The target is a glycoside hydrolase from Cytophagales.

Target sequence: MARTYTGTPYRSGGTSTSGIDCSGLLYAAFNTVGLQMPRISWQQSEIGYEVEVDKVRPGDLLFFVPDKGKAGYISHTGIVTEVRSRADIRFIHASSSRGVREDNLFTDYFKGRFVKAVRPF

Starting minibinder sequence: QEIVMKGRNYELIARIRMVDGKARINFTLYRNGRRKTVLLEIDSLKTEEQARDFARRFMRAIRAMLQ

Backbone model:
């Protein structure tokens, strides 16, 4: 069970498909900076405005679908921490099976599932 | 045990406790004369070292949002 509140505990659960963990990370991060954020990943993807991948900068949000090359609901999200090159954009995200990780958007796994980048403010 | 990250106009502090084999982490942001605290309780962080690694990554994300 995971919960996130201003001044209250947030817990990440240990299931491999928990979208709550990834969206909970964004929720907690925004609460820390004093901003309210929806709890569900697809709702998070609709705040702010879309940015092109070549204009992504730290603090932008990345959104993903569960299956490579298939239409679907946004089920995963992360926060950009560093743009190292045009082919190396680092983001942190919560994986229910692996905990919090930093990964590169341009690995085959994430590149194939990427939907959009958003600048939330 | 505390991890401190300071920027030009903010200070972010993580305080880590291991309780019943689970990490409890308080993140406090001091910014613009205001104080904000968020408590995270994370079952998958089994050791203090893992909790510290998480806290640093989370704080890096917060720093990115403040830039």
């Amino acid at each position: 069970m995971a919960r996130t509140y201003t001044g209250t505990p947030y817990r990440s659960g240990g299931t491999s498909t928990s979208g709550i963990d990834c969206s909970g990370l964004l929720y907690a991060a925004f609460n820390t900076v004093g901003l309210q954020m929806p709890r569900i990943s697809w709702q998070q993807s609709e705040i702010g405005y879309e940015v092109e991948v070549d204009k992504v900068r730290p603090g932008d949000l990345l959104f993903f679908v569960p299956d490579k090359g298939k239409a679907g609901y946004i089920s995963h999200t992360g926060i950009v921490t560093e743009v190292r090159s045009r082919a190396d954009i680092r983001f942190i995200h919560a994986s229910s099976s692996r905990g919090v990780r930093e990964d590169n958007l341009f690995t085959d796994y994430f590149k194939g599932r990427f939907v959009k980048a958003v600048r939330p403010f | 045990q505390e991890i401190v990250m300071k920027g030009r106009n903010y200070e972010l502090i993580a305080r880590i406790r291991m309780v019943d084999g689970k990490a409890r982490i308080n993140f406090t942001l001091y910014r613009n004369g205001r104080r904000k605290t968020v408590l995270l309780e994370i079952d998958s962080l089994k050791t203090e070292e893992q909790a510290r690694d998480f806290a640093r990554r989370f704080m890096r994300a917060i720093r990115a949002m403040l830039q």

Every structure and binding outcome here is a computed prediction, with nothing measured at the bench.

## Variant 1: L66I

We begin in the binder's helix with L66I, which leaves predicted binding essentially unchanged. Leucine rests against the target's Val33, and so does isoleucine, so this contact seems to accept either shape. The starting design remains the incumbent, the best so far and the basis for the next variant.

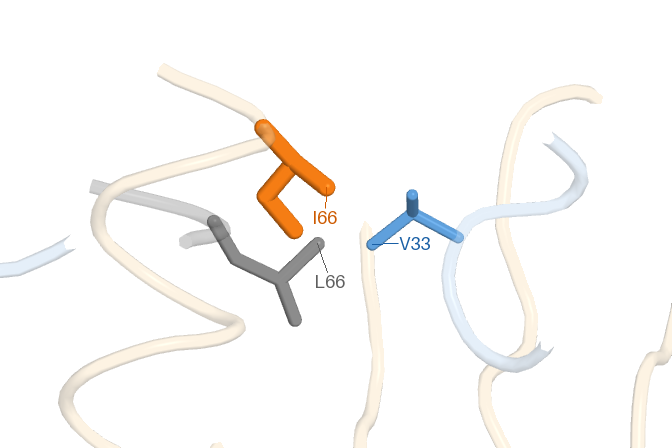
L66I beside target Val33, with the old side chain in gray, the new one in orange and the target in blue. Dashes in these pictures mark polar contacts in a single prediction; a bond that most other predictions lack is treated as absent in the text.

## Variant 2: L12A, L39S, M65R

With L12A, L39S and M65R, predicted binding is weaker, and the binder cannot be placed reliably. Its Leu12 and Leu39 only graze the target in the incumbent, whereas Met65 nestles against target Ala29, Phe30 and Ile79. A charge in that greasy patch is the natural suspect, though we cannot separate the three mutations.

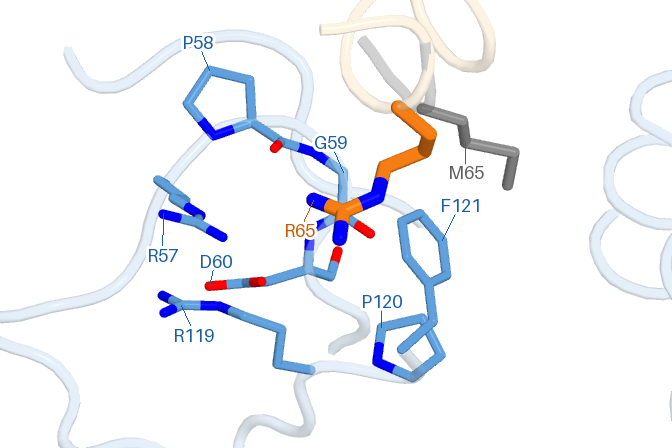
M65R overlaid on the incumbent's pose, near target Pro58, Gly59, Asp60 and Phe121.

## Variant 3: L29I, L39F, L40F

Next come L29I, L39F and L40F, which together are predicted to impair binding. In the incumbent, Leu29 meets target Thr32 and Val33, and Leu40 lies against target Tyr10 and Ala28. All the replacements are hydrophobic, so size or shape may be the trouble, but there is no trustworthy pose to check.

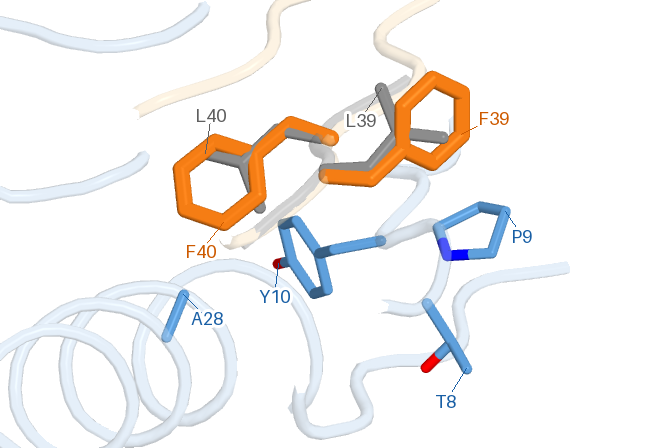
L40F and L39F superimposed on the incumbent's pose, with target Pro9, Tyr10 and Ala28.

## Variant 4: L39D, E41D, R60K

Combining L39D, E41D and R60K makes little difference to expected affinity. The binder's Asp41 forms a salt bridge with target Arg11, while Asp39 has no lasting partner. In the helix, Lys60 does what arginine does, touching target Thr81 and pairing with Glu102, so either positive side chain appears to serve.

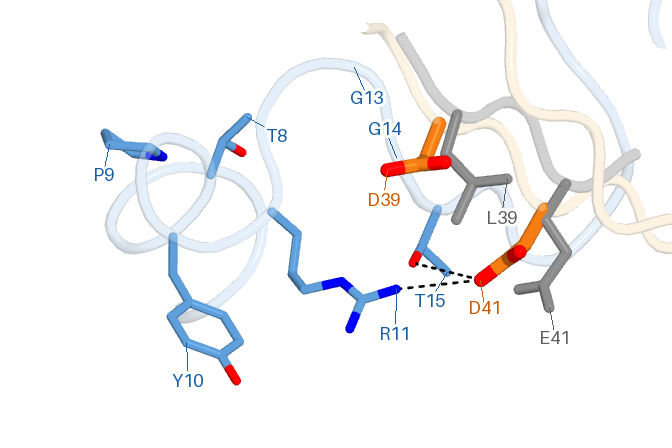
E41D and L39D near target Pro9, Tyr10 and Arg11.

## Variant 5: M65E

M65E alone is expected to reduce affinity sharply. No dependable pose emerges, but recall that the binder's methionine sits among target Ala29, Phe30 and Ile79. Burying a charge means stripping away its water, a cost that could explain the results with both glutamate and arginine here.

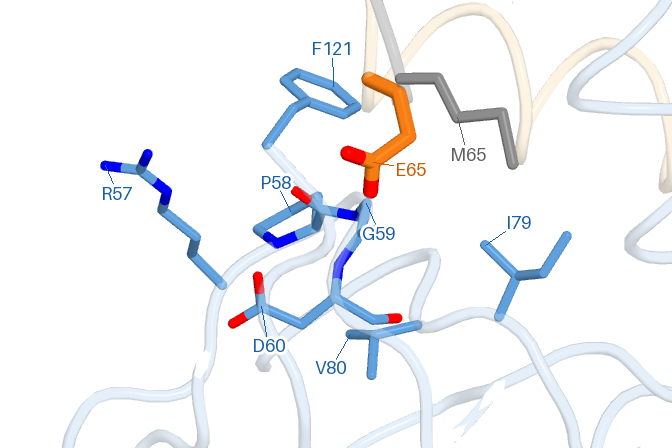
M65E overlaid on the incumbent's pose, near target Pro58, Gly59 and Ile79.

## Variant 6: K22R, L40F, I62A

When K22R, L40F and I62A come together, predicted binding is much weaker, and the binder's placement is uncertain. Its original Lys22 has no regular contact, but Ile62 covers target Ala29, Thr32 and Val33. Alanine probably leaves a gap there, and phenylalanine at binder position 40 may crowd target Tyr10 and Ala28.

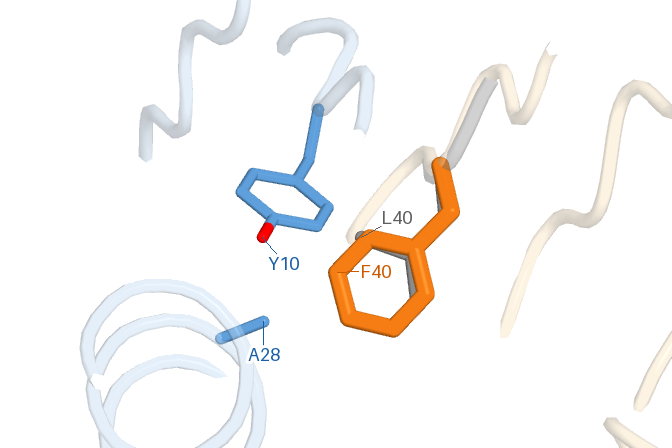
L40F superimposed on the incumbent's pose, beside target Tyr10 and Ala28.

## Variant 7: E41K

Now a charge reversal, E41K, and predicted binding stays about level. The binder shifts, so residue 41 brushes target Ser18, Gly19 and Ile20 instead of Tyr10, Arg11 and Ser12. Binder Leu40 gains target Ile20, binder Phe54 gains target Leu25, and binder Asp43 makes a backbone hydrogen bond with target Ser18. New contacts, then, need not mean a better design.

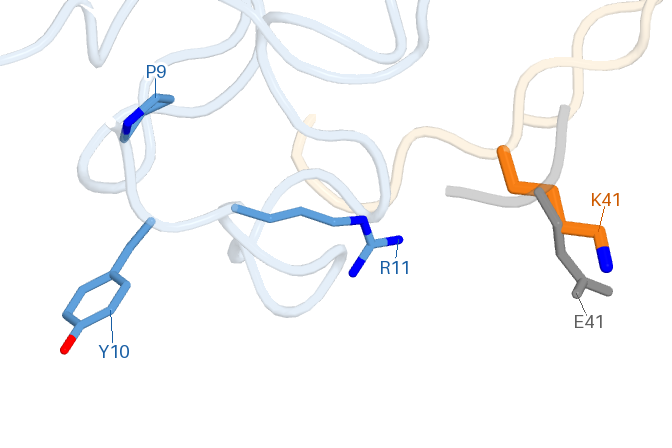
E41K with target Pro9, Tyr10 and Arg11.

## Variant 8: L29K, K36R, L40V

L29K, K36R and L40V leave expected affinity roughly where it is. The binder's Lys29 and Val40 keep only a light touch on the leucines' partners. Meanwhile, its Arg36 extends beyond target Asn31 and Thr32 to Tyr5 and Gly34, and the helix adds some packing. Gains and losses may be cancelling.

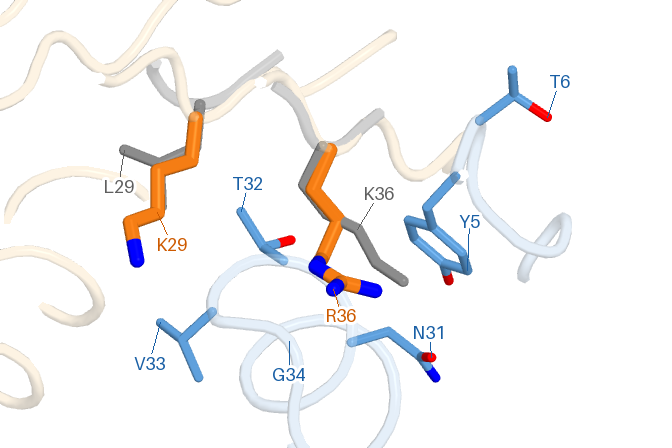
K36R and L29K near target Tyr5 and Asn31 through Gly34.

## Variant 9: K36R

What about K36R by itself? Predicted binding hardly moves. The binder's arginine keeps target Thr32 and exchanges Asn31 for Gly34, apparently an even trade. Our incumbent is still the starting design.

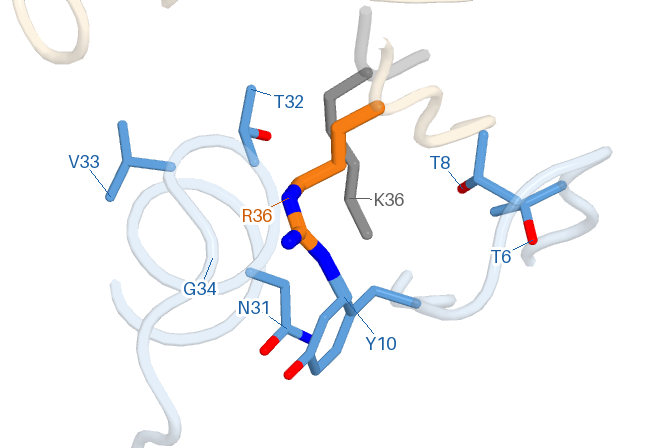
K36R beside target Asn31, Thr32 and Gly34.

## Variant 10: M65I

M65I is predicted to improve binding greatly. The binder's isoleucine retains methionine's contacts with target Ala29, Phe30 and Ile79, and adds Val33. It is branched and less flexible, so it plausibly fills this nonpolar patch more snugly while giving up less freedom on binding. We carry M65I forward in a new incumbent, whose modelled contacts also differ somewhat at other positions.

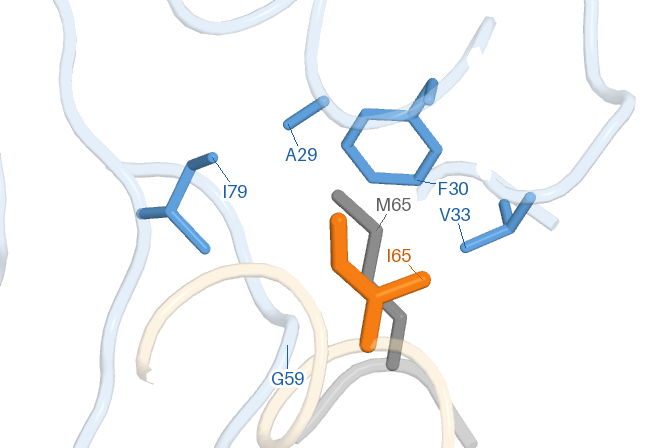
M65I among target Ala29, Phe30, Val33 and Ile79.

## Variant 11: E41D

On this background, E41D has no appreciable effect on predicted binding. The incumbent's Glu41 forms a salt bridge with target Arg11. The shorter aspartate instead makes a backbone hydrogen bond with target Gly7, and binder Leu40 loses target Tyr10. The salt bridge therefore looks replaceable.

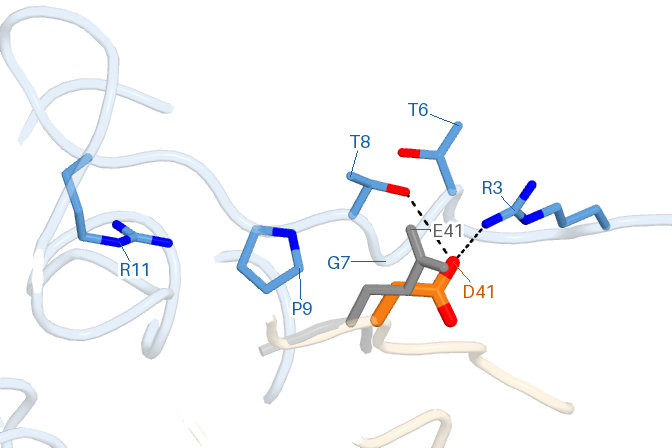
E41D near target Gly7, Pro9 and Arg11.

## Variant 12: K36Y

With K36Y, predicted binding is far weaker. The incumbent's Lys36 both lies against target Asn31 and hydrogen bonds to it, while tyrosine leaves that partner for target Val33 and Gly34. The likely lesson is that a flexible donor can reach Asn31 in a way that a stiff ring cannot.

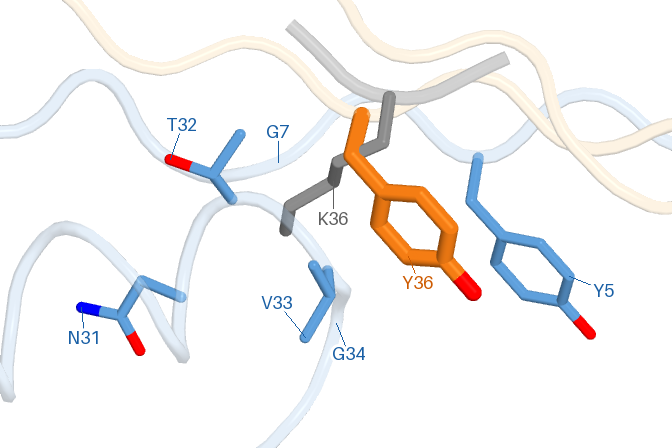
K36Y with target Asn31, Val33 and Gly34.

## Variant 13: T28S, E41F, R60K

The set T28S, E41F and R60K is expected to reduce affinity. Binder position 28 stays out of steady contact, and Lys60 preserves the salt bridge to target Glu102. Binder Phe41 trades the charge pairing with target Arg11 for packing, and its backbone bonds to target Tyr10 and Ser12. Other hydrogen bonds appear, but binder Lys36 loses its bond to target Asn31. These mixed changes don't clearly explain the result.

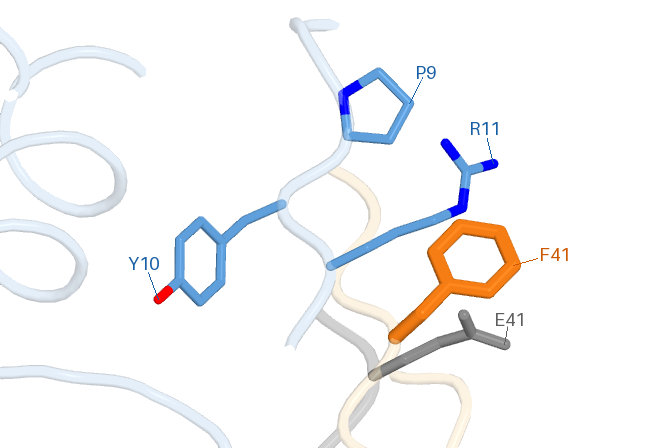
E41F beside target Pro9, Tyr10 and Arg11.

## Variant 14: K36Q, V38F, L39V

K36Q, V38F and L39V, all on the binder's fourth strand, are predicted to impair binding. Its Gln36 lets go of target Asn31, its bulkier Phe38 reaches target Ala28, and its Val39 backbone bonds to target Ser12 instead of Tyr10. Binder Ile65 also loses target Val33, so the strand mutations may be disturbing how the helix sits.

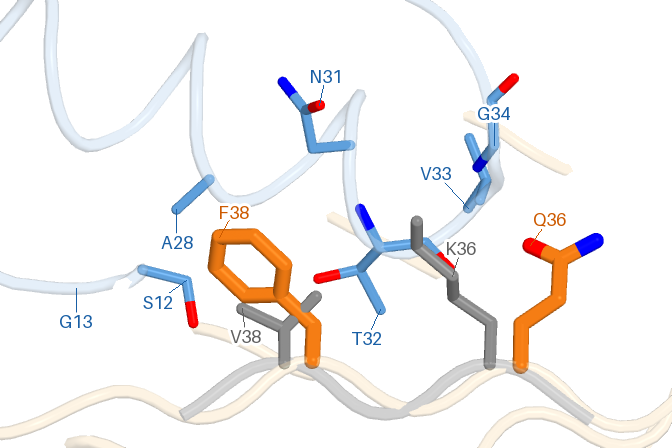
V38F and K36Q near target Ala28, Asn31 and Thr32.

## Variant 15: I42V, F58L, R60V

Take I42V, F58L and R60V together, and expected affinity falls steeply. Each shortens a binder side chain. Val42 only skims target Gly19, and Leu58 keeps target Leu25 and Ala29 but loses Ala28. Val60 touches target Thr81 and Ile92 but cannot form the salt bridge with Glu102. Binder Lys36 loses its hydrogen bond too, and any of these losses could contribute.

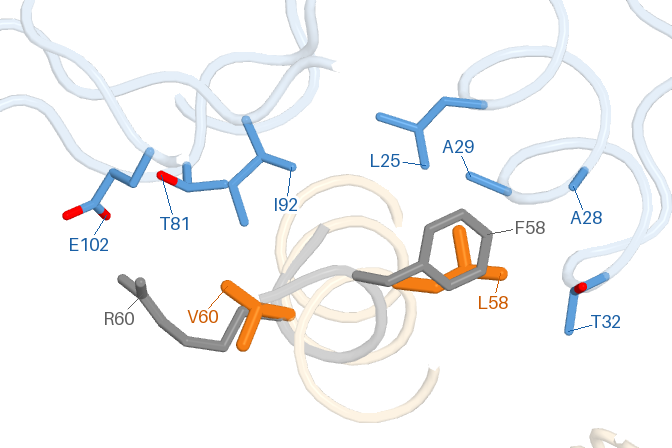
F58L and R60V with target Leu25, Ala28, Ala29, Thr81, Ile92 and Glu102.

## Variant 16: K22R, K36R, E41D

K22R, K36R and E41D together are expected to enhance affinity, and all three pass into the new incumbent. Binder Arg22 merely brushes target Ser12. Binder Arg36 hydrogen bonds to both the side chain and backbone of target Asn31, and lies against Tyr5 and Gly34. Along the same strand, Asp41 pairs its backbone with target Tyr10 and Ser12, and binder Arg35 does so with target Arg3 and Tyr5.

Notice that K36R and E41D each look neutral alone, although K36R is tried that way only before M65I. The combination may settle the strand against the target, but no single mutation can claim the gain.

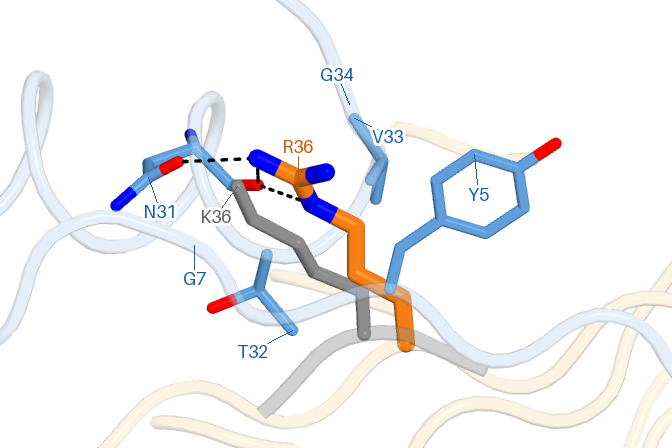
K36R among target Tyr5, Asn31 and Gly34.

## Variant 17: F27L, D41P, I62S

F27L, D41P and I62S are predicted to impair binding severely. Without a reliable pose, we reason from the incumbent, where Phe27 scarcely meets the target. Proline at binder position 41 removes a backbone hydrogen bond donor, probably disrupting the pairing with target Tyr10 and Ser12. Serine at binder position 62 puts a small polar group where isoleucine covers target Ala29, Thr32 and Val33.

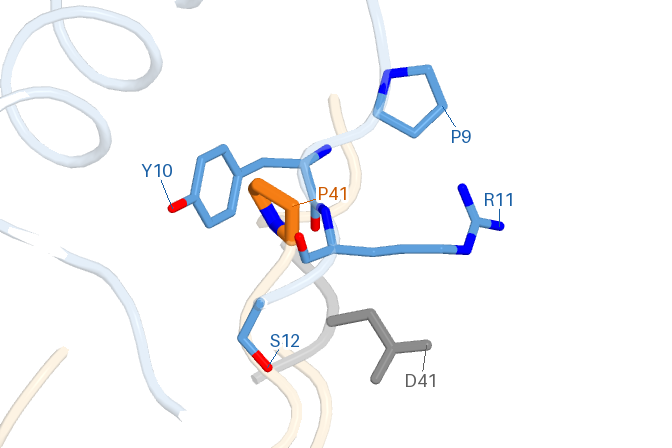
D41P overlaid on the incumbent's pose, beside target Tyr10, Arg11 and Ser12.

## Variant 18: I42V

With I42V alone, predicted binding is weaker. The binder's isoleucine spans target Tyr10 and Gly19, while valine, one carbon smaller, keeps only Gly19. Neighbouring binder Asp43 also loses its backbone hydrogen bond to target Ser12, suggesting that the extra carbon helps seat this end of the strand.

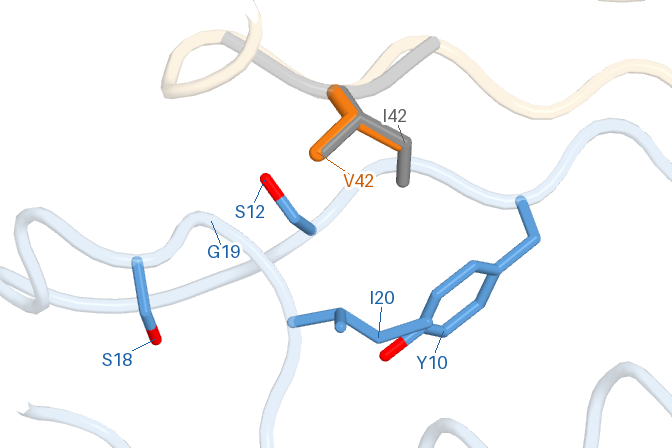
I42V near target Tyr10, Ser12 and Gly19.

## What this target wants

The best design overall is variant 16, carrying K22R, K36R, E41D and M65I. Its predicted binding is much stronger than the starting design's, and its interface is modelled with confidence.

Final sequence: QEIVMKGRNYELIARIRMVDGRARINFTLYRNGRRRTVLLDIDSLKTEEQARDFARRFMRAIRAILQ

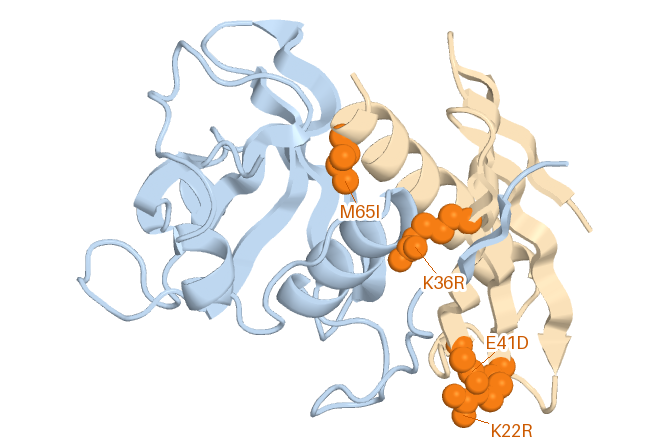
The final complex, with the target in pale blue, the binder in pale orange and the side chains changed from the start as orange spheres.

So what do the predictions favor? First, a binder helix with a closely fitting hydrophobic face. The clearest preference is isoleucine at position 65, against target Ala29, Phe30, Val33 and Ile79. Binder Phe58 and Ile62 extend that face, while position 66 accepts leucine or isoleucine. Beside it, arginine or lysine at binder position 60 pairs with target Glu102.

Second, they favor a binder strand whose backbone pairs with the target between Arg3 and Ser12. On that strand, position 36 suits a long, flexible donor that reaches target Asn31, with arginine in the best design. Binder Leu40 and Ile42 supply aliphatic packing around target Tyr10. Binder position 41 tolerates either charge, so its backbone may matter more than its side chain.

The predictions argue against a charge at binder position 65, tyrosine at 36 and valine at 42. They also caution against proline at 41, phenylalanine at 40, smaller side chains at 58 or 62, and removing the charge at 60, though those warnings rest on variants with several mutations at once.